Side-chain substitutions in a nanobody designed against RidA

A lysine stood out at the chosen site on the enamine deaminase RidA from Pseudomonadota, placing a positive charge where a helix ran beside a loop. All statements about binding here were inferred from predicted structures, and nothing was measured.

Target sequence: MTDIKRFDTDLRMSQAVVHAQTVYLAGQCGTAHAPIDVQTREALAKVDHHLAAVGSDKTWLLTVTIWLVSIVDYDAVNTVWDAWMPPGAAPARSCGEVQIGGDGYDIEIICTAALP

Starting nanobody (VHH): EVQLVESGGGLVQPGGSLRLSCAASGRIPSFQLMAWYRQAPGKGRELVAGITAFDYTKYADSVKGRFTISRDNAKNTLYLQMNSLRPEDTAVYYCAAEGKILPRDYFDDEDYFDYWGQGTLVTVSS

Modelled complex:
């Protein structure tokens, strides 16, 4: 309960951290320079992967922060998001413009979730 | 324990075509980034083409319109169709794959790829 569990850890970061029945995911991006719909699908698929790896899933999402390099992508991202999100399971979501580290990444998705 | 084995290289005249194959064995992650790189004599390795798990493709400018990357998930095989070959396409061609689910994917950095084949030689010569 007080322990911190770390998953897929390298020298700089863990992809998932679990503490006190809460999952914290590292920010997820897609492939640099891909179209925004591709980057969004890739980032969300990584969210699904990391949640499943710790025994959770997207119906347990608590918070989601979406960083966009440009707000003109907002509607395209939402089209992909709306298709991905189960009815009734929407998390506390924020979306805003942020310069993302590294060239060519137009979206980063940052999640927390509960453990079932 | 992914293994990559390239085939399909050989000697071809300018203007000819070749199709390279890369057979993958072992467990291939569903989000695996795959690519073809090449290395001409005396030069560093350079990206030729890449493909993502969602079939987004990227090509080096020097091969756009002439080369096509594709994959067959049922056969765990990556392909490179090379048309209108030129002498400057002469190189050893390597198949590469990303074995980790990384937060950021990028085709142009060979350090992103964990698995590499042994290479197949393509020689374009009259």
């Amino acid at each position: 309960m007080t322990d911190i569990k770390r998953f897929d850890t390298d020298l700089r970061m863990s992809q998932a951290v679990v503490h006190a029945q809460t999952v914290y995911l590292a920010g997820q991006c897609g492939t640099a320079h891909a179209p925004i719909d591709v980057q969004t699908r890739e980032a969300l698929a990584k969210v699904d992967h990391h949640l499943a790896a710790v025994g959770s899933d997207k119906t347990w999402l608590l918070t989601v922060t979406i960083w966009l390099v440009s707000i003109v992508d907002y509607d395209a991202v939402n089209t992909v998001w709306d298709a991905w999100m189960p009815p009734g399971a929407a998390p506390a979501r924020s979306c805003g413009e942020v310069q993302i580290g590294g060239d060519g990444y137009d979206i980063e998705i940052i999640c927390t979730a509960a453990l079932p | 324990e992914v293994q990559l084995v390239e085939s399909g290289g050989g000697l071809v005249q300018p203007g000819g075509s070749l199709r390279l194959s890369c057979a993958a064995s072992g467990r291939i992650p569903s989000f695996q980034l795959m690519a073809w790189y090449r290395q001409a004599p005396g030069k560093g390795r350079e990206l030729v083409a890449g493909i993502t798990a969602f079939d987004y493709t990227k090509y080096a400018d020097s091969v756009k319109g002439r080369f096509t990357i594709s994959r067959d998930n049922a056969k765990n095989t990556l392909y490179l169709q090379m048309n209108s070959l030129r002498p400057e396409d002469t190189a050893v061609y390597y198949c590469a794959a990303e074995g980790k689910i990384l937060p950021r994917d990028y085709f142009d950095d060979e350090d992103y790829f964990d698995y590499w084949g042994q290479g197949t030689l393509v020689t374009v010569s009259s």

With each chain numbered sequentially, without an antibody scheme, that lysine was target K46. The binder's CDR3 loop met it with a salt bridge from D105 and hydrogen-bonded to the backbone of target C29, G30 and A32. CDR2 lay over target T31, V38 and E42, while F31 of CDR1 rested on target A45 and H49.

The first candidate carried the binder substitution L102R in CDR3 and came out ahead of the start in the prediction, becoming the current lead. Both residues hydrogen-bonded to target K46 through their backbone, so the contacts did not explain the gain.

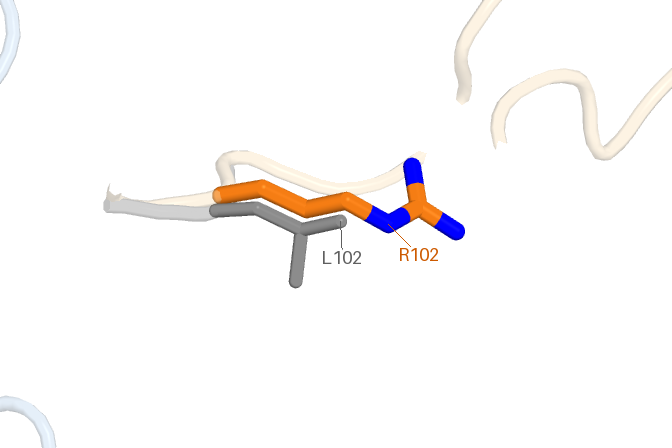
Binder L102R is shown with the old side chain gray and the new one orange; target residues, blue in other close-ups, are too distant to appear. Throughout, dashed lines are the polar contacts of just the one model drawn; the text counts only contacts that most of the models share.

F107R, also in CDR3, was far inferior to the current lead by the score. The phenylalanine had rested against target T31, and the variant could not be placed reliably. A charged side chain may have been a poor match for that small packing surface.

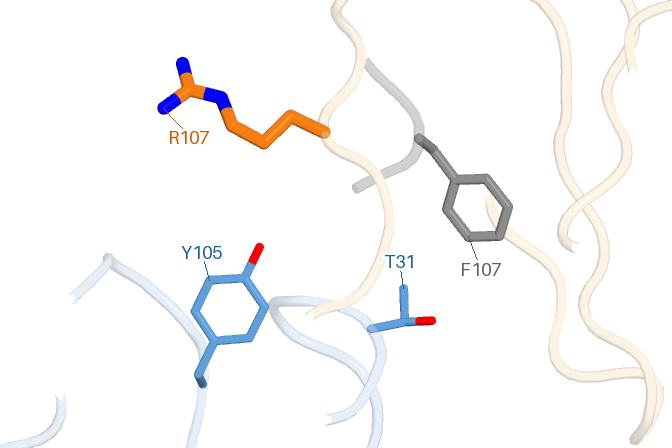
Binder F107R is overlaid on the earlier design's pose, near target T31 and Y105.

With R104F in CDR3, the prediction put the candidate far behind. The arginine had lain against target C29 and Y105, hydrogen-bonded to the backbone of target G101 and formed a salt bridge with target E108. No dependable pose emerged for the variant; perhaps a rigid ring fitted badly where a flexible chain had threaded through.

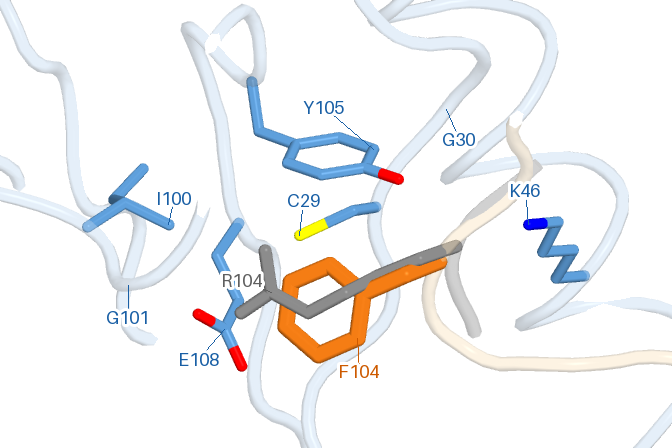
Binder R104F is shown with target C29, G101, Y105 and E108.

Pairing Y56W in CDR2 with R104I gave an inferior score. Tryptophan kept the tyrosine's contacts with target A34, P35 and V38 and added T31 and H33. Isoleucine still touched target C29 and Y105 but lacked the arginine's polar bonds. The effects of the two substitutions could not be separated.

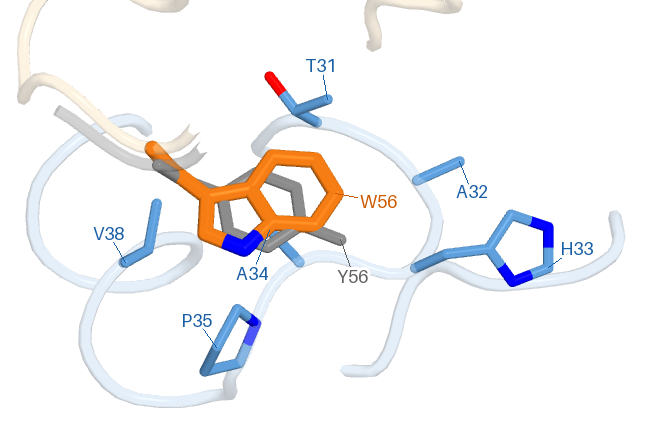
Binder Y56W appears beside target T31, H33, A34, P35 and V38.

Y56D alone came out behind in the prediction. Aspartate reached target P35 and V38 but no longer A34, and binder T52 lost its hydrogen bond to target E42. A short, charged side chain probably covered this nonpolar patch less well than a ring.

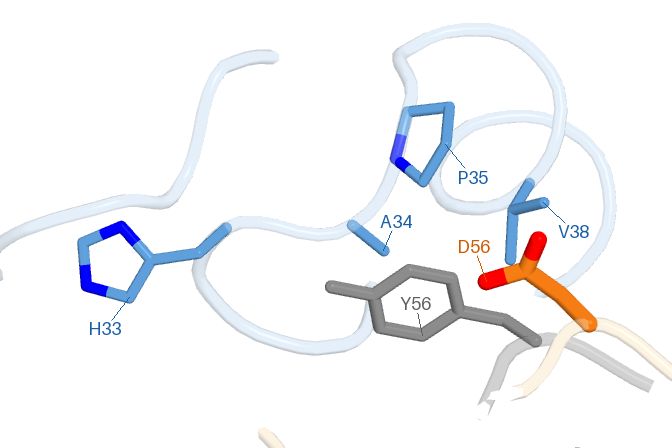
Binder Y56D is shown with target H33, A34, P35 and V38.

The next candidate combined I101L and R104F in CDR3 and was far inferior by the score. Binder I101 had nestled against target K46 and H49, but the variant's placement was uncertain. Since R104F had caused a large drop alone, little could be learned about the leucine.

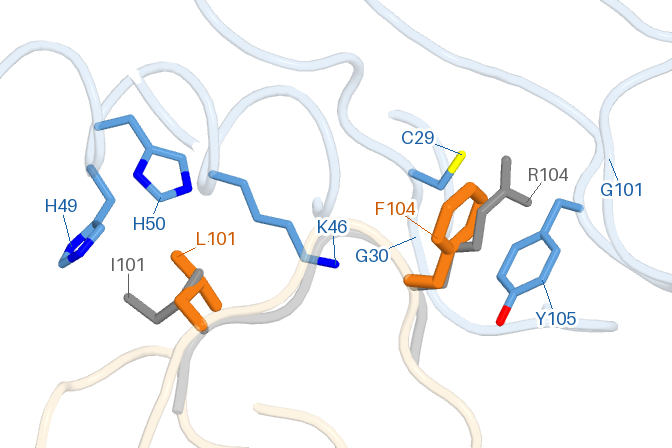
Binder I101L and R104F appear among target C29, K46, H49, H50 and Y105.

L33H in CDR1 together with D105R in CDR3 fell far behind in the prediction. Binder L33 had only grazed target T31, whereas D105 had paired with target K46. The variant had no trustworthy pose, but repulsion between arginine and that lysine was a plausible contributor.

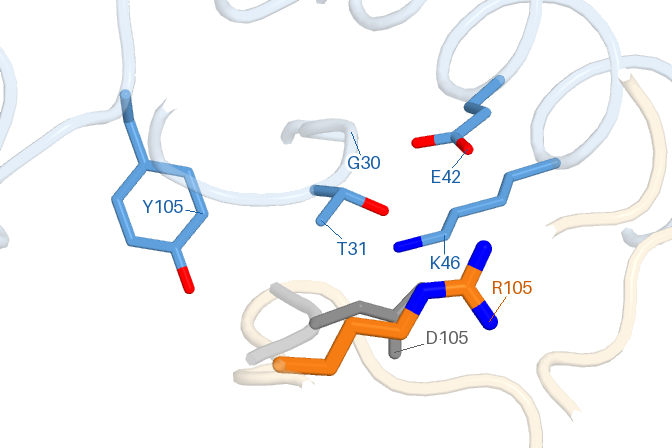
Binder D105R is shown with target G30, T31, E42 and K46.

F31Y in CDR1, combined with D105A, scored as inferior to the current lead. The new tyrosine hydrogen-bonded to target H49 but no longer touched K46, and binder Y56 gained contact with target T31. Alanine kept backbone bonds to target A32 and Y105 while giving up the bond to G30, the packing against T31 and the K46 salt bridge. Those losses may have outweighed the gains.

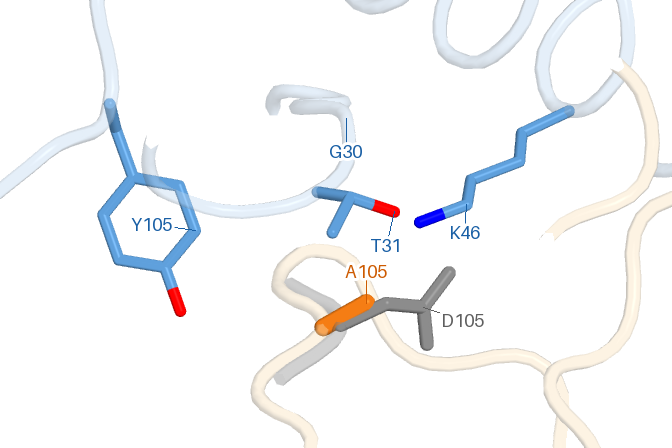
Binder D105A appears with target G30, T31, K46 and Y105.

Two CDR2 substitutions, T52P and F54R, left their candidate far behind in the prediction. The threonine had hydrogen-bonded to target E42, and the phenylalanine had lain across target R41, E42 and A45. No reliable arrangement was found. Removing the hydroxyl, constraining the backbone or putting a positive charge near target R41 could each have contributed.

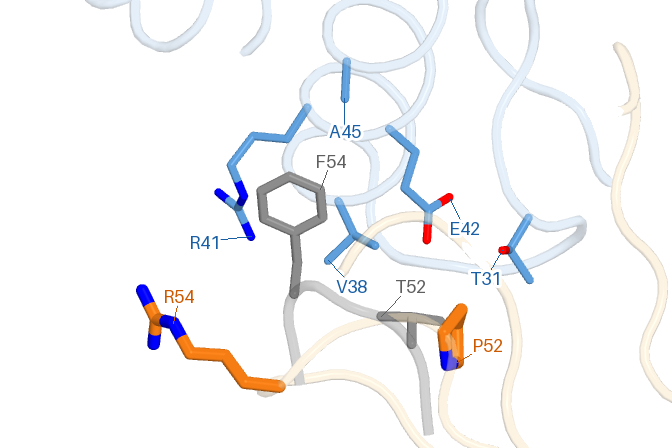
Binder T52P and F54R are shown with target T31, R41, E42 and A45.

T52S in CDR2 with L107 replacing the CDR3 phenylalanine (F107L) was far superior by the score, and both joined L102R in the current lead. Serine kept the hydrogen bond to target E42, and both new residues still touched target T31. The backbones of binder A53 and F54 now also bonded to E42, while binder Y56 traded target V38 for T31. Losing threonine's methyl group may have let CDR2 settle around the glutamate, although neither substitution was tested alone.

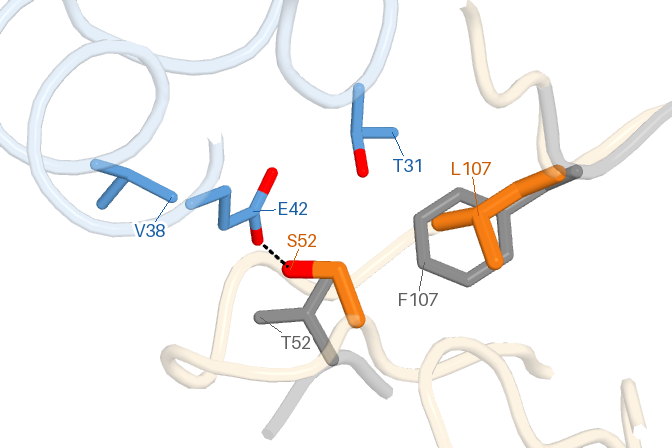
Binder T52S and F107L appear with target T31, V38 and E42.

S52M put the next candidate far behind in the prediction. Methionine still touched target T31, but the hydrogen bonds to target E42 from binder positions 52, 53 and 54 all vanished, as did the packing of F54 against it. A long side chain without a hydroxyl seemed to push the loop away from the glutamate.

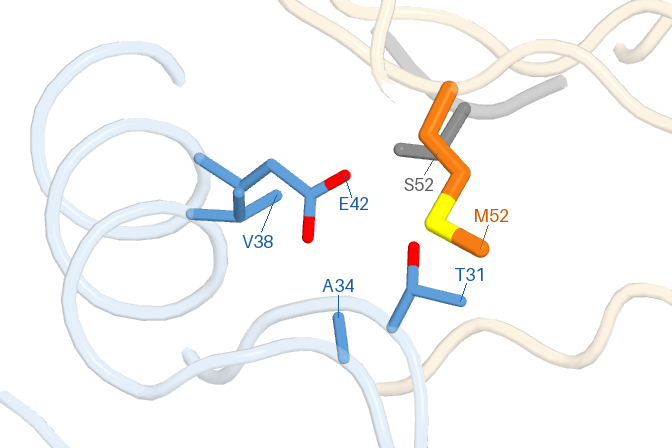
Binder S52M is shown with target T31, A34, V38 and E42.

A candidate bearing F54W and R104W proved far inferior by the score. It replaced both the CDR2 ring on the target helix and the CDR3 arginine that reached target E108, and it could not be positioned with confidence. Either tryptophan might have been too bulky.

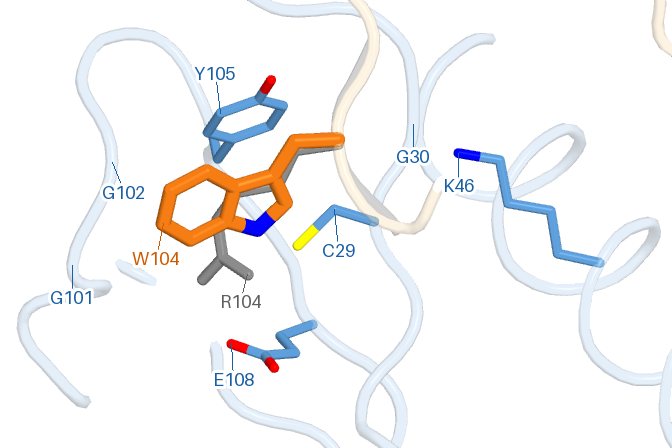
Binder R104W appears among target C29, G101, Y105 and E108.

A53S in CDR2 and R104G in CDR3 came out ahead in the prediction, and both were carried into the current lead. Serine preserved the backbone bond to target E42. Glycine gave up the arginine's bonds to target G101 and E108 and only brushed the surface. Elsewhere, binder I101 gained a backbone bond to target Q15, and binder Y106 gained packing and a hydrogen bond with target D103. Binder P103 lost its bond to target K46, and binder D105 its packing on target T31. Glycine may have let CDR3 reseat itself, though its share of the gain was not isolated.

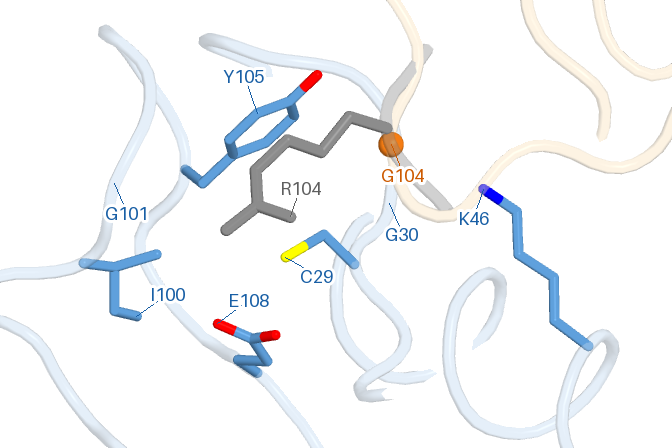
Binder R104G is shown with target C29, G30, K46, Y105 and E108.

The adjacent CDR3 substitutions D105Y and Y106L gave a far inferior score. The new tyrosine kept the aspartate's backbone bonds and leaned on target K46, but could not form the salt bridge. Leucine made only glancing contact with target A32 and Y105 and lost the hold on target D103. Either loss could have mattered.

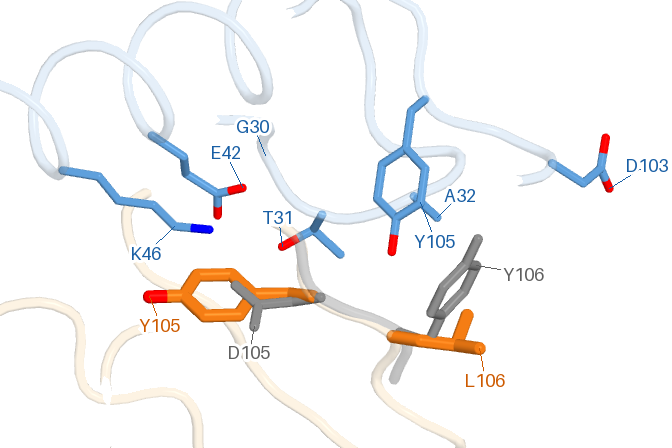
Binder D105Y and Y106L appear with target A32, K46, D103 and Y105.

On its own, D105H landed far behind in the prediction. Histidine hydrogen-bonded to target T31, but the salt bridge to target K46 and the backbone bond to G30 were gone. Binder F54 and I101 also lost backbone bonds, although binder F31 gained packing along the helix. This single substitution gave the clearest indication that the position needed a negative charge.

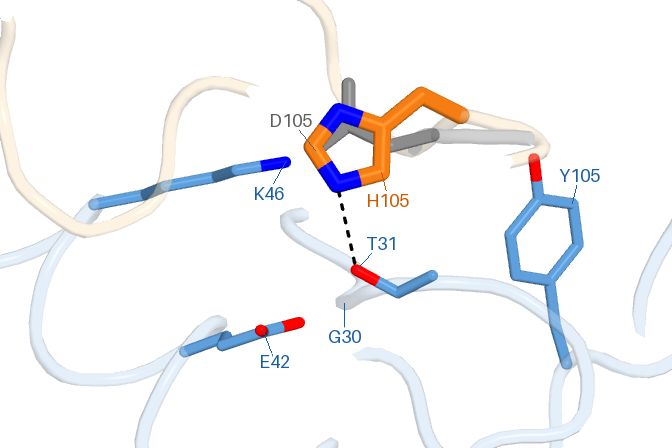
Binder D105H is shown with target G30, T31, K46 and Y105.

D105K with Y106G was far inferior to the current lead by the score, and its pose was unresolved. Lysine would have faced the like charge of target K46, while glycine removed the ring that had covered target A32, D103 and Y105. Both were plausible costs.

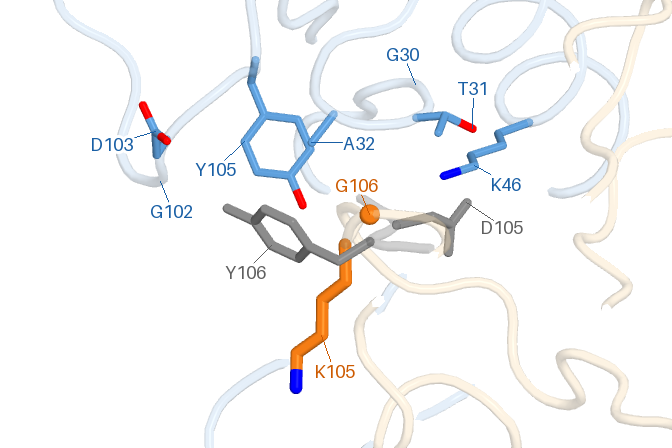
Binder D105K and Y106G appear with target A32, K46, D103 and Y105.

The prediction placed F54N with G104W far behind. Asparagine touched target E42 but left R41 and A45 uncovered. Tryptophan pressed against target C29 and Y105, yet backbone bonds from binder S53, I101 and D105 to target E42, Q15 and G30, respectively, were lost. Less bulk on the helix, more bulk in CDR3, or both may have unsettled the loops.

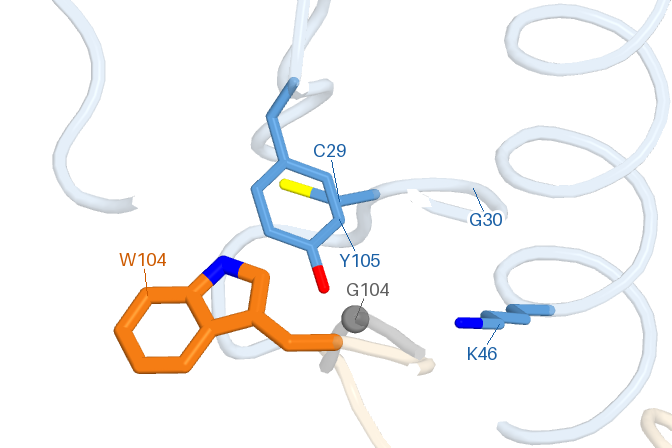
Binder G104W is shown with target C29, G30, K46 and Y105.

Y56N combined with D105M was far inferior by the score. No credible pose was obtained, but the pair removed both the ring lying on target T31, H33, A34 and P35 and the charge that had matched target K46.

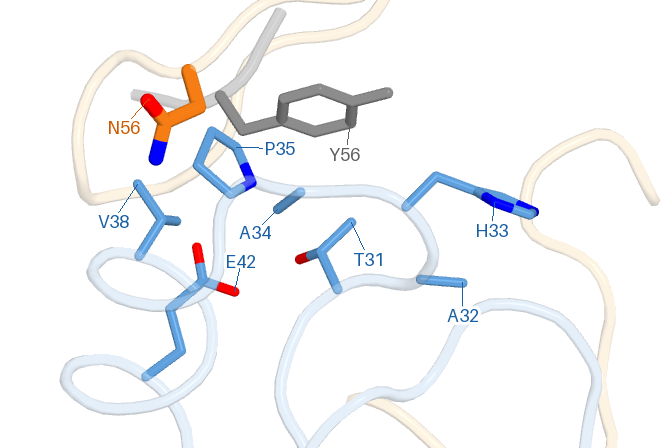
Binder Y56N is overlaid on the earlier design's pose, near target T31, H33, A34 and P35.

The best design overall carried T52S, A53S, L102R, R104G and F107L. It came out far ahead of the start, with a confidently predicted interface.

Final sequence: EVQLVESGGGLVQPGGSLRLSCAASGRIPSFQLMAWYRQAPGKGRELVAGISSFDYTKYADSVKGRFTISRDNAKNTLYLQMNSLRPEDTAVYYCAAEGKIRPGDYLDDEDYFDYWGQGTLVTVSS

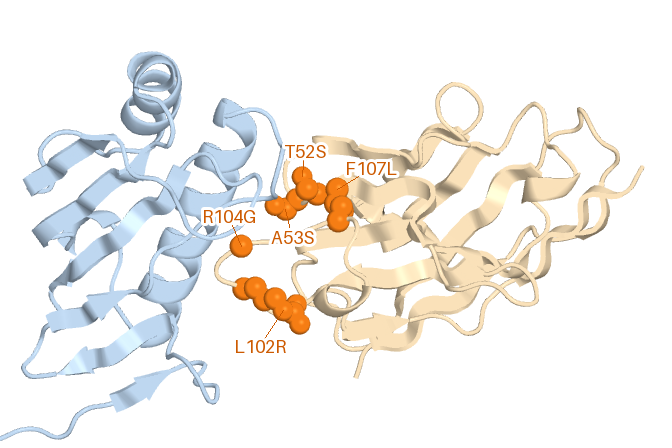
The final complex shows the target in pale blue, the binder in pale orange and the side chains changed from the start as orange spheres.

Taken together, the predictions favored a binder anchored on two charged residues of the target helix. Target K46 was best met by aspartate at binder position 105, and every candidate that replaced it fell behind. Target E42 was best met by a small hydroxyl side chain at binder position 52, supported by the backbone of positions 53 and 54. Around these anchors, the favored binder kept aromatic rings at 54, 56 and 106, nonpolar side chains at 101 and 107, arginine at 102 and proline at 103. Position 104 accepted arginine or glycine, so its salt bridge appeared dispensable. The predictions argued against aromatic bulk at 104, a long side chain at 52, a negative charge at 56, a positive charge at 107, and neutral or positive replacements at 105.